Designing a small helical binder for a Thermoproteus protein

Let's begin with a tryptophan. It sits on a helix of our target, the UPF0248 protein B7L68_05985 from Thermoproteus, and offers a broad aromatic face in a site otherwise rich in polar and charged side chains. Our binder is an 84-residue helical miniprotein. Every structure and binding effect here comes from computation, with nothing measured.

Here is the target: MGHTPRSSGRSSARGRLLRPDAGTSVNPIRGILNKLRWTGQRGSIVYVNRGSPGDLAEISTEELAEIGHGGFTTKSGAYIPYHRVVEIRDGEGKVLLKRRR

And here is the starting binder: QPPVDLEAVWNKAMSKAMVKARLAARNPGLKKKYVQEAVNIILSTYRSKLSPEEFAEKEKNEKDLRGFMSDMVDKLIKELEAAQ

Predicted complex (target, then binder):
Amino acid sequence: MGHTPRSSGRSSARGRLLRPDAGTSVNPIRGILNKLRWTGQRGSIVYVNRGSPGDLAEISTEELAEIGHGGFTTKSGAYIPYHRVVEIRDGEGKVLLKRRR
Amino acid sequence: QPPVDLEAVWNKAMSKAMVKARLAARNPGLKKKYVQEAVNIILSTYRSKLSPEEFAEKEKNEKDLRGFMSDMVDKLIKELEAAQ
């Protein structure tokens, strides 16, 4: 039986015919980072980081290790979920993505 | 000979994968098949352009290489669907 009656998300479930299949990532950040990596371009990533000045940190895309489904890891071993990312720039400083701070 | 131009390799790989992405957009019941074929085309393109050592390094650094390639192909398909 369908078992999420607590949400008007029934309308959301009924609207899913217009969306990609379940399990398909629609995360633009993963795509941008992959393009930079596989095109050999450098860039920078700004993300929310508690305790840093302004609660933001910035790293070069050269610091990326694994680019995963829900976030990326850095060469220092940190894991940064995509929802923390607020800005990505390419090596010329062009904004590729910007979100609310 | 000149160094490998990774942007050119990317553009070639995406152009070739576009054929399968169009098939996936037109055939939703076969989408997973065409996504996999597009991923194979992308990886084959990089194998043909990179040294074995360069490709192995890129492959080693991606915990779920086929997964993230599938996400890129899914983005292509979504863009094609929106353009229809």
């Amino acid at each position: 039986m369908g078992h999420t009656p607590r949400s008007s998300g029934r309308s959301s479930a009924r609207g899913r015919l217009l969306r990609p299949d379940a399990g398909t990532s629609v995360n633009p950040i993963r795509g941008i980072l992959n393009k930079l990596r596989w095109t050999g371009q450098r860039g920078s990533i700004v993300y929310v980081n508690r305790g840093s000045p302004g609660d933001l940190a910035e790293i070069s895309t050269e610091e990326l290790a694994e680019i995963g489904h829900g976030g990326f890891t850095t060469k220092s071993g940190a894991y940064i979920p995509y929802h923390r990312v607020v800005e990505i720039r390419d090596g010329e400083g062009k904004v590729l993505l910007k979100r609310r701070r | 000979q000149p160094p490998v131009d990774l942007e050119a390799v990317w553009n070639k790989a995406m152009s070739k994968a576009m054929v399968k992405a169009r098939l996936a957009a037109r055939n939703p019941g076969l989408k997973k098949k065409y996504v996999q074929e597009a991923v194979n085309i992308i990886l084959s393109t990089y194998r043909s352009k990179l040294s074995p050592e360069e490709f192995a390094e890129k492959e080693k650094n991606e915990k779920d290489l086929r997964g993230f390639m599938s996400d890129m192909v899914d983005k292509l398909i979504k863009e094609l669907e929106a353009a229809q």

That tryptophan is the target's W38, and the binder's W10, Y46, K58, L65, F68 and M69 gather around it. Nearby, the binder's E62 and D71 form salt bridges with the target's R37 and R30. Each step mutates the best design so far, which we'll call the baseline. Mutations are always in the binder.

With W10I/F68G, the binder is predicted to bind less tightly. W10, on helix 1, lies against the target's K35, W38 and T39, and F68, on helix 3, against N34 and W38. Removing both rings plausibly costs much buried surface, though the variant cannot be placed reliably.

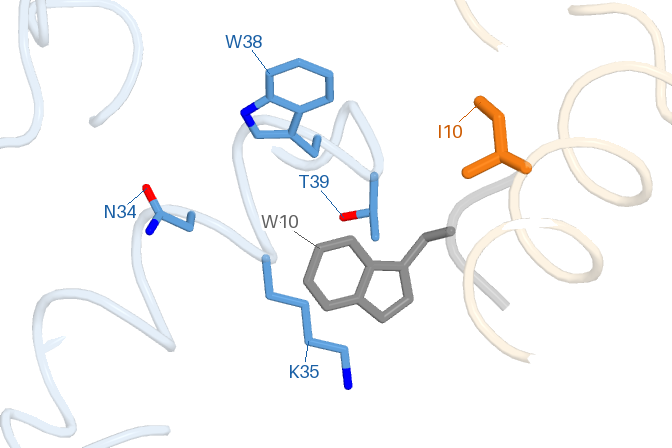
W10I near target K35, W38 and T39, with the old side chain gray, the new one orange and target residues blue. Only one of the repeated predictions is pictured each time, with dashes for its possible hydrogen bonds; only those that persist from model to model count as bonds in the text.

Following W10Q/K31Y, we expect a looser hold on the target, and the binding geometry is uncertain. K31, on helix 2, has no lasting target contact, so suspicion falls on position 10, where glutamine offers far less flat surface than tryptophan.

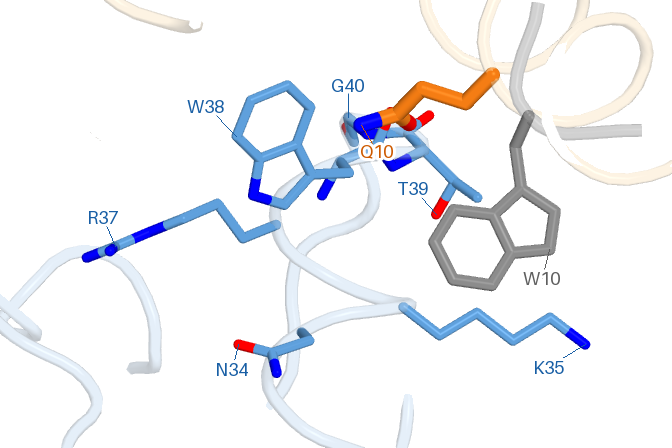
W10Q beside target K35, W38 and T39.

L6I/D74L likely disfavors complex formation. L6, on helix 1, rests on the target's T39 and G40, while D74 on helix 3 is outside the interface. Isoleucine branches closer to the backbone and may fit less well, but we have no dependable model to check.

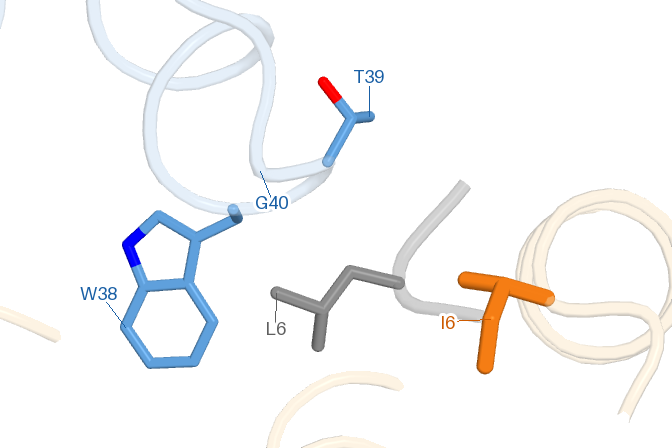
L6I beside target T39 and G40.

F68Y/D71S is predicted to roughly preserve affinity. The binder shifts, and Y68 leaves the target's W38 to lie against V26, R30 and N34. S71 gives up the R30 salt bridge and only grazes V26. Gains and losses may cancel, and the baseline stays.

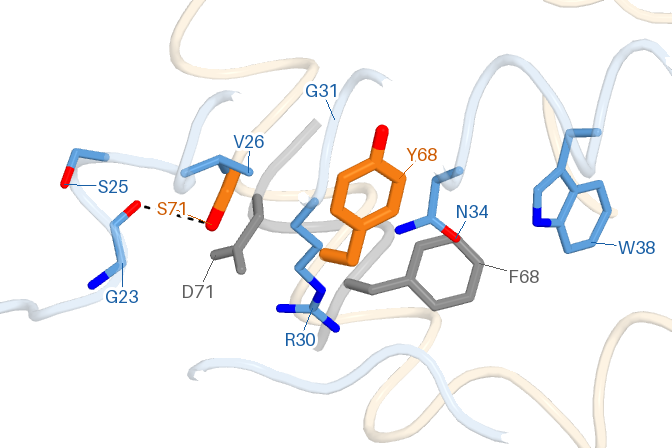
F68Y/D71S with target V26, R30, N34 and W38.

Carrying E7D/Y46F, the binder is expected to bind worse than the baseline, with no clear placement. E7, on helix 1, only brushes the target's T39 and Q41. Y46, on helix 2, lies against W38 and hydrogen-bonds to its backbone. Phenylalanine lacks the hydroxyl for that bond, a plausible cost.

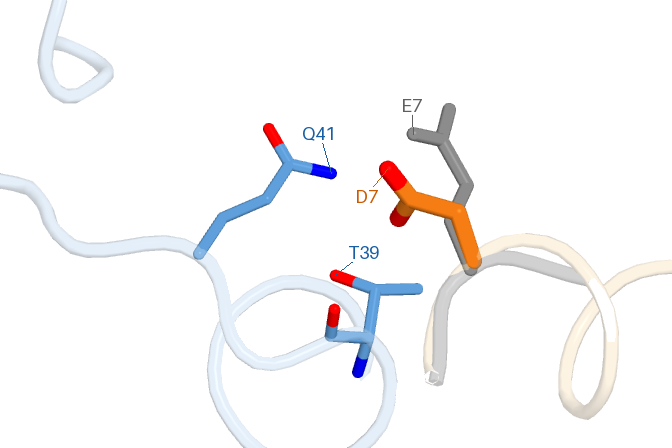
E7D near target T39 and Q41.

According to the prediction, E7K/N61H makes the binder better at holding the target. Both original residues make only glancing contact. Now K7 rests on the target's Q41, while H61, on helix 3, nestles against R37 and A65 and hydrogen-bonds with R37 and the backbone of strand residues A65 and I67. Either mutation could be responsible, and both enter the baseline.

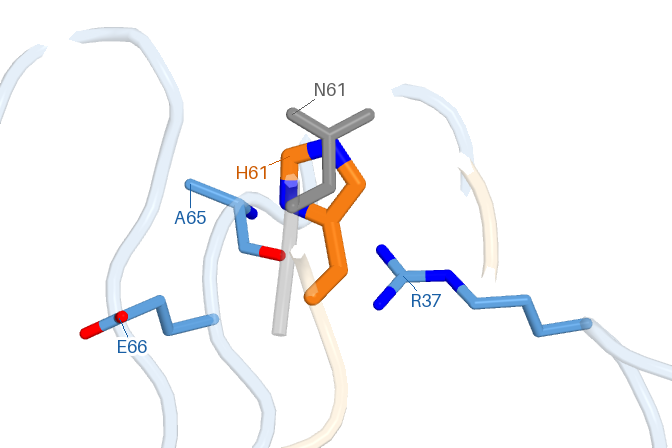
N61H with target R37, A65 and E66.

With K58Y/F68A, modelled binding is weaker, and the binder sits differently. On helix 3, Y58 keeps the lysine's contact with the target's W38 but loses its hydrogen bond to the R37 backbone. A68 no longer reaches N34. Either loss could matter.

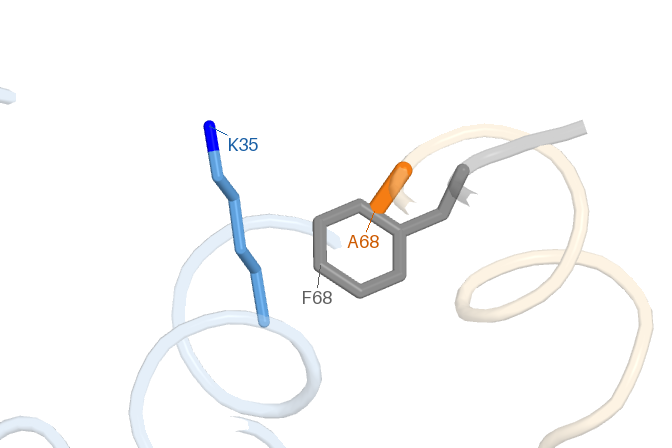
F68A with target K35.

Following L65W/F68N, the binder is expected to bind less tightly. W65, on helix 3, touches the target's W38 as leucine did. N68 keeps contact with N34 and adds a hydrogen bond to R30. The binder's D64 gains a salt bridge to R30, while its E62 loses a hydrogen bond to N34. These contacts don't readily explain the decline.

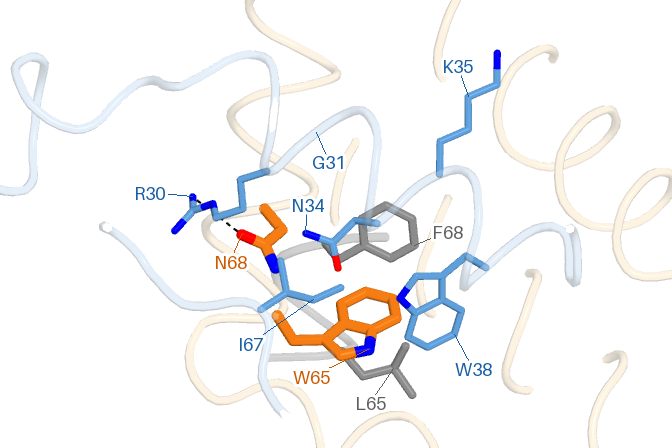
L65W/F68N with target R30, N34 and W38.

Y46H/L65F likely disfavors complex formation strongly, and the model settles on no reliable arrangement. Both positions touch the target's W38. Histidine may be too short to make tyrosine's hydrogen bond, and phenylalanine may crowd the space that leucine fills.

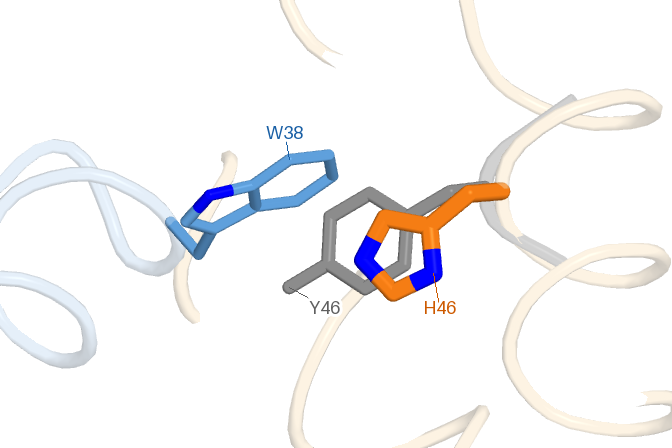
Y46H beside target W38.

Y46F/D64W is predicted to reduce affinity sharply, again without a trustworthy structure. We lose the tyrosine hydroxyl that bonds to the target's W38. On helix 3, where D64's backbone bonds to R30, we also swap a small acid for a bulky ring near positive charges. Both could hurt.

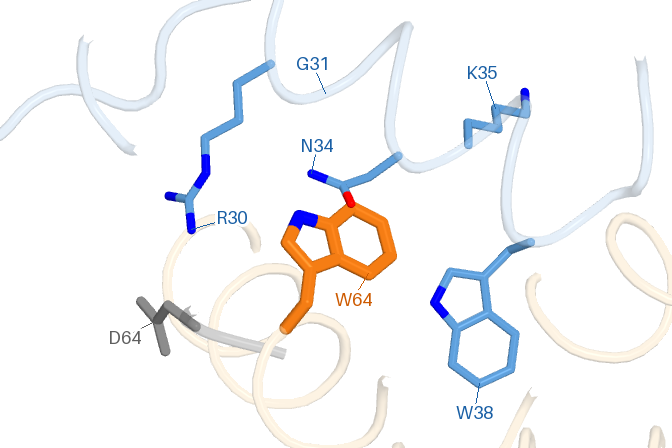
D64W near target R30, N34 and W38.

Carrying K7D/H61N, the binder is computed to bind far worse, and its position is unresolved. The mutations remove the lysine that meets the target's Q41 and the histidine that engages R37, A65 and I67. This nearly undoes our earlier gain in sequence, again without separating the two positions.

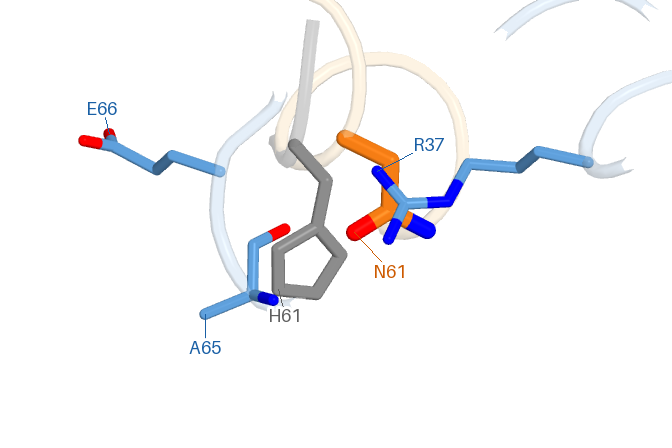
H61N with target R37, A65 and E66.

According to the prediction, K58L/F68E makes the binder much better at holding the target, in a new orientation. L58 gives up lysine's hydrogen bond to R37 but keeps a nonpolar surface against W38. Where F68 simply touched N34, E68 hydrogen-bonds to it and lies against R30. Trading a positive charge away and adding a negative one plausibly suits this basic helix. The pair joins the baseline together.

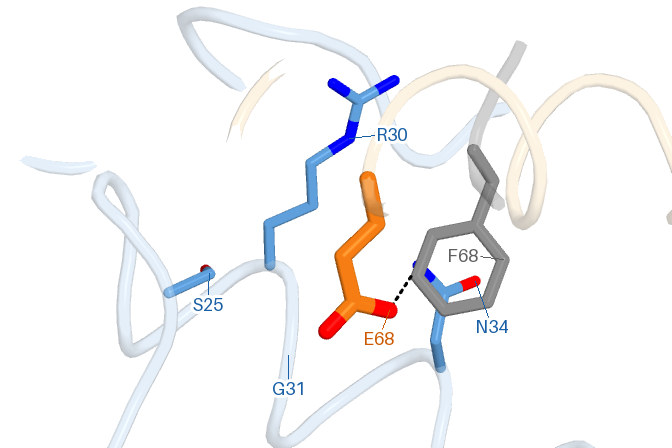
F68E with target R30, G31 and N34.

With L58W/L65H, predicted binding is far weaker, and the binder finds no convincing seat. Both leucines rest on the target's W38. One replacement is much larger and the other more polar, so either may spoil the fit.

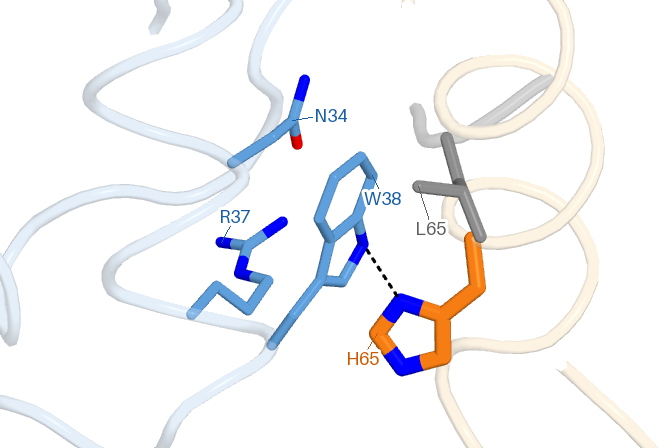
L65H near target N34, R37 and W38.

Following K7E/H61Y, we expect about the same affinity as the baseline. Position 7 trades the target's T39 and Q41 for a salt bridge with K35. Y61 lies against R37 and W38, as histidine does in this baseline, but lacks its hydrogen bond to R37. As the binder shifts, its M72 reaches V26 and its D64 loses a backbone bond to N34. We keep K7 and H61.

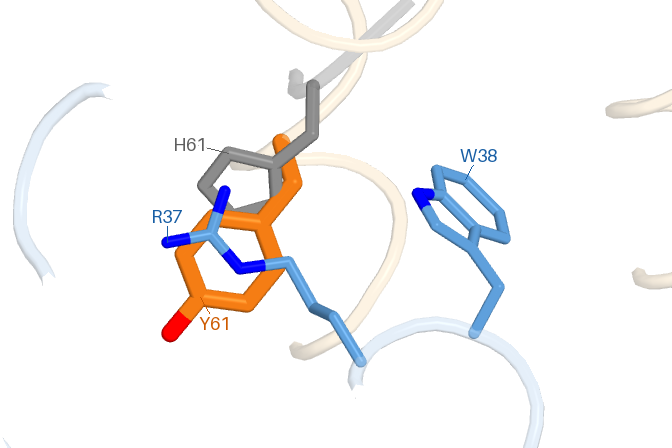
H61Y with target R37 and W38.

E59K/E68D likely works strongly against complex formation, and the binder reorients. On helix 3, position 59 loses its faint touch on the target's W38. D68 merely grazes K35, abandoning R30 and N34. Aspartate keeps the charge but is one carbon shorter, so reach may matter, though the added lysine could also be unwelcome.

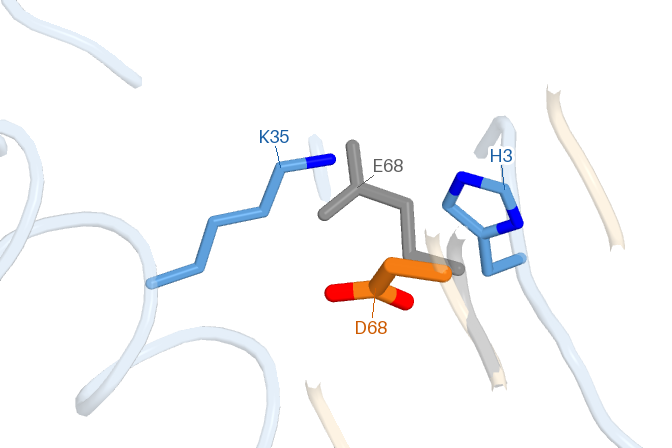
E68D with target H3 and K35.

G67P/D71I is predicted to lower affinity greatly. G67's backbone hydrogen-bonds to the target's R30, and D71 pairs with R30 and bonds to H69. In a different arrangement, P67 just brushes R16 and I71 makes no lasting contact. Proline may distort helix 3, and isoleucine cannot replace those polar links.

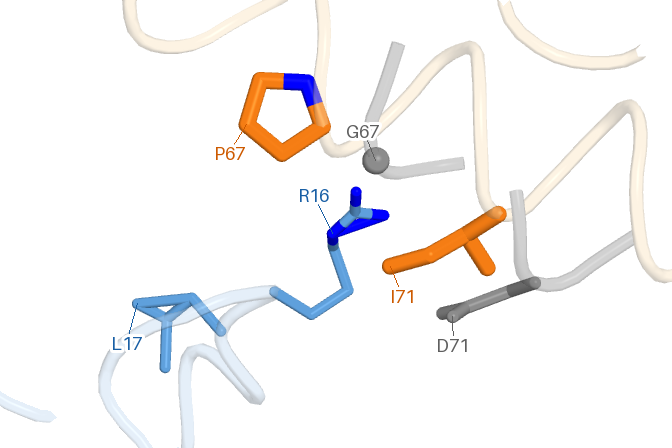
G67P/D71I with target R16 and L17.

Carrying L58R/K78Q, the binder is expected to bind much worse, with no dependable placement. K78, on helix 3, is clear of the target. Arginine at 58 replaces a nonpolar partner of W38 and brings positive charge near R37, which seems the likelier problem.

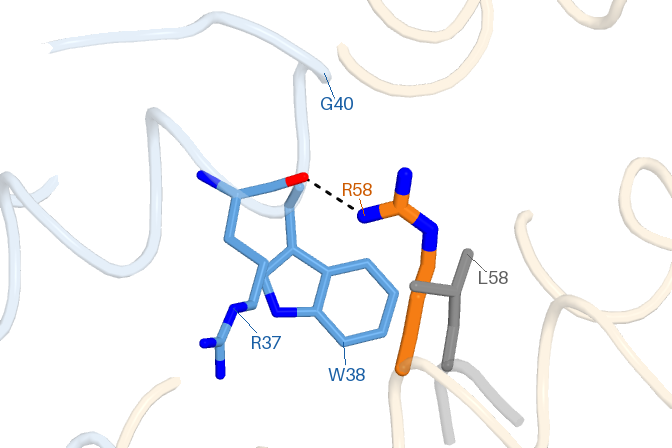
L58R near target R37 and W38.

According to the prediction, K31E/I77L leaves the binder far worse at holding the target, and differently oriented. Neither position, on helices 2 and 3, steadily touches the target before or after. Contacts offer no explanation, although the binder's own packing might change.

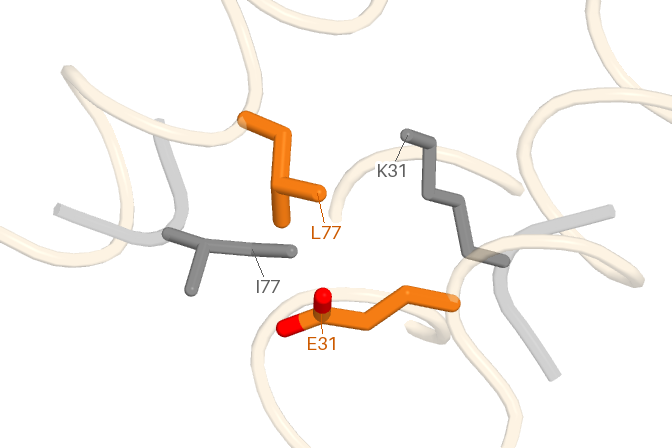
K31E/I77L, with no target residue close enough to draw.

With P28S/L76E, modelled binding is much weaker and the binder shifts. Position 28, in a loop, and position 76, on helix 3, both stay off the interface. Perhaps losing a rigid proline and a hydrophobic leucine loosens the fold, but the contacts cannot tell us.

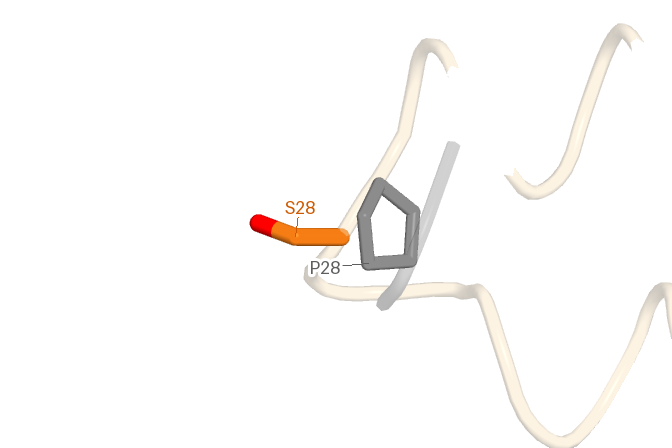
P28S, with no target residue close enough to draw.

Our best design therefore carries E7K/K58L/N61H/F68E. It is predicted to bind far better than the start, with a confidently modelled interface.

Here is its sequence: QPPVDLKAVWNKAMSKAMVKARLAARNPGLKKKYVQEAVNIILSTYRSKLSPEEFAELEKHEKDLRGEMSDMVDKLIKELEAAQ

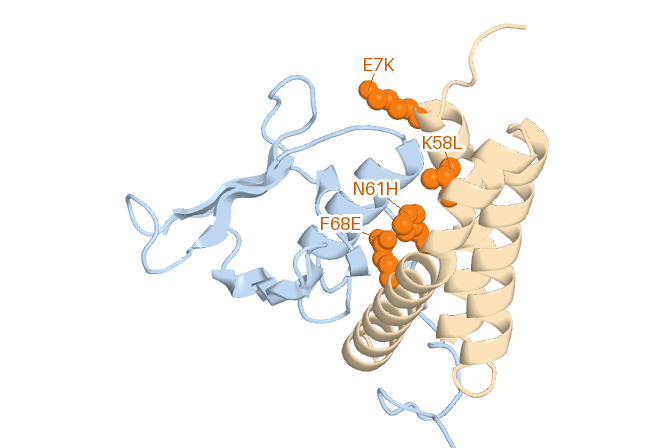
The final complex, with the target pale blue, the binder pale orange and side chains that differ from the start as orange spheres.

So what does this target want? The predictions favor surrounding its W38 with the binder's W10, L43, L58 and L65, plus a tyrosine at 46 to bond to its backbone. L6 and K7 cover the target's T39 and Q41. A ring at 61 lies against R37 and W38, with histidine and tyrosine faring similarly when position 7 changes too.

Beside that core, the predictions favor acids on helix 3: D64 pairing with the target's R37, E68 reaching R30 and N34, and D71 meeting R30 and H69, although an earlier design tolerates serine at 71 alongside Y68.

They discourage shrinking W10, removing the Y46 hydroxyl, putting bulky rings at 58, 64 or 65, placing arginine at 58, shortening E68 and introducing proline at 67. Even positions away from the target deserve care. Since every mutation comes paired with another, these preferences remain inferences about individual residues.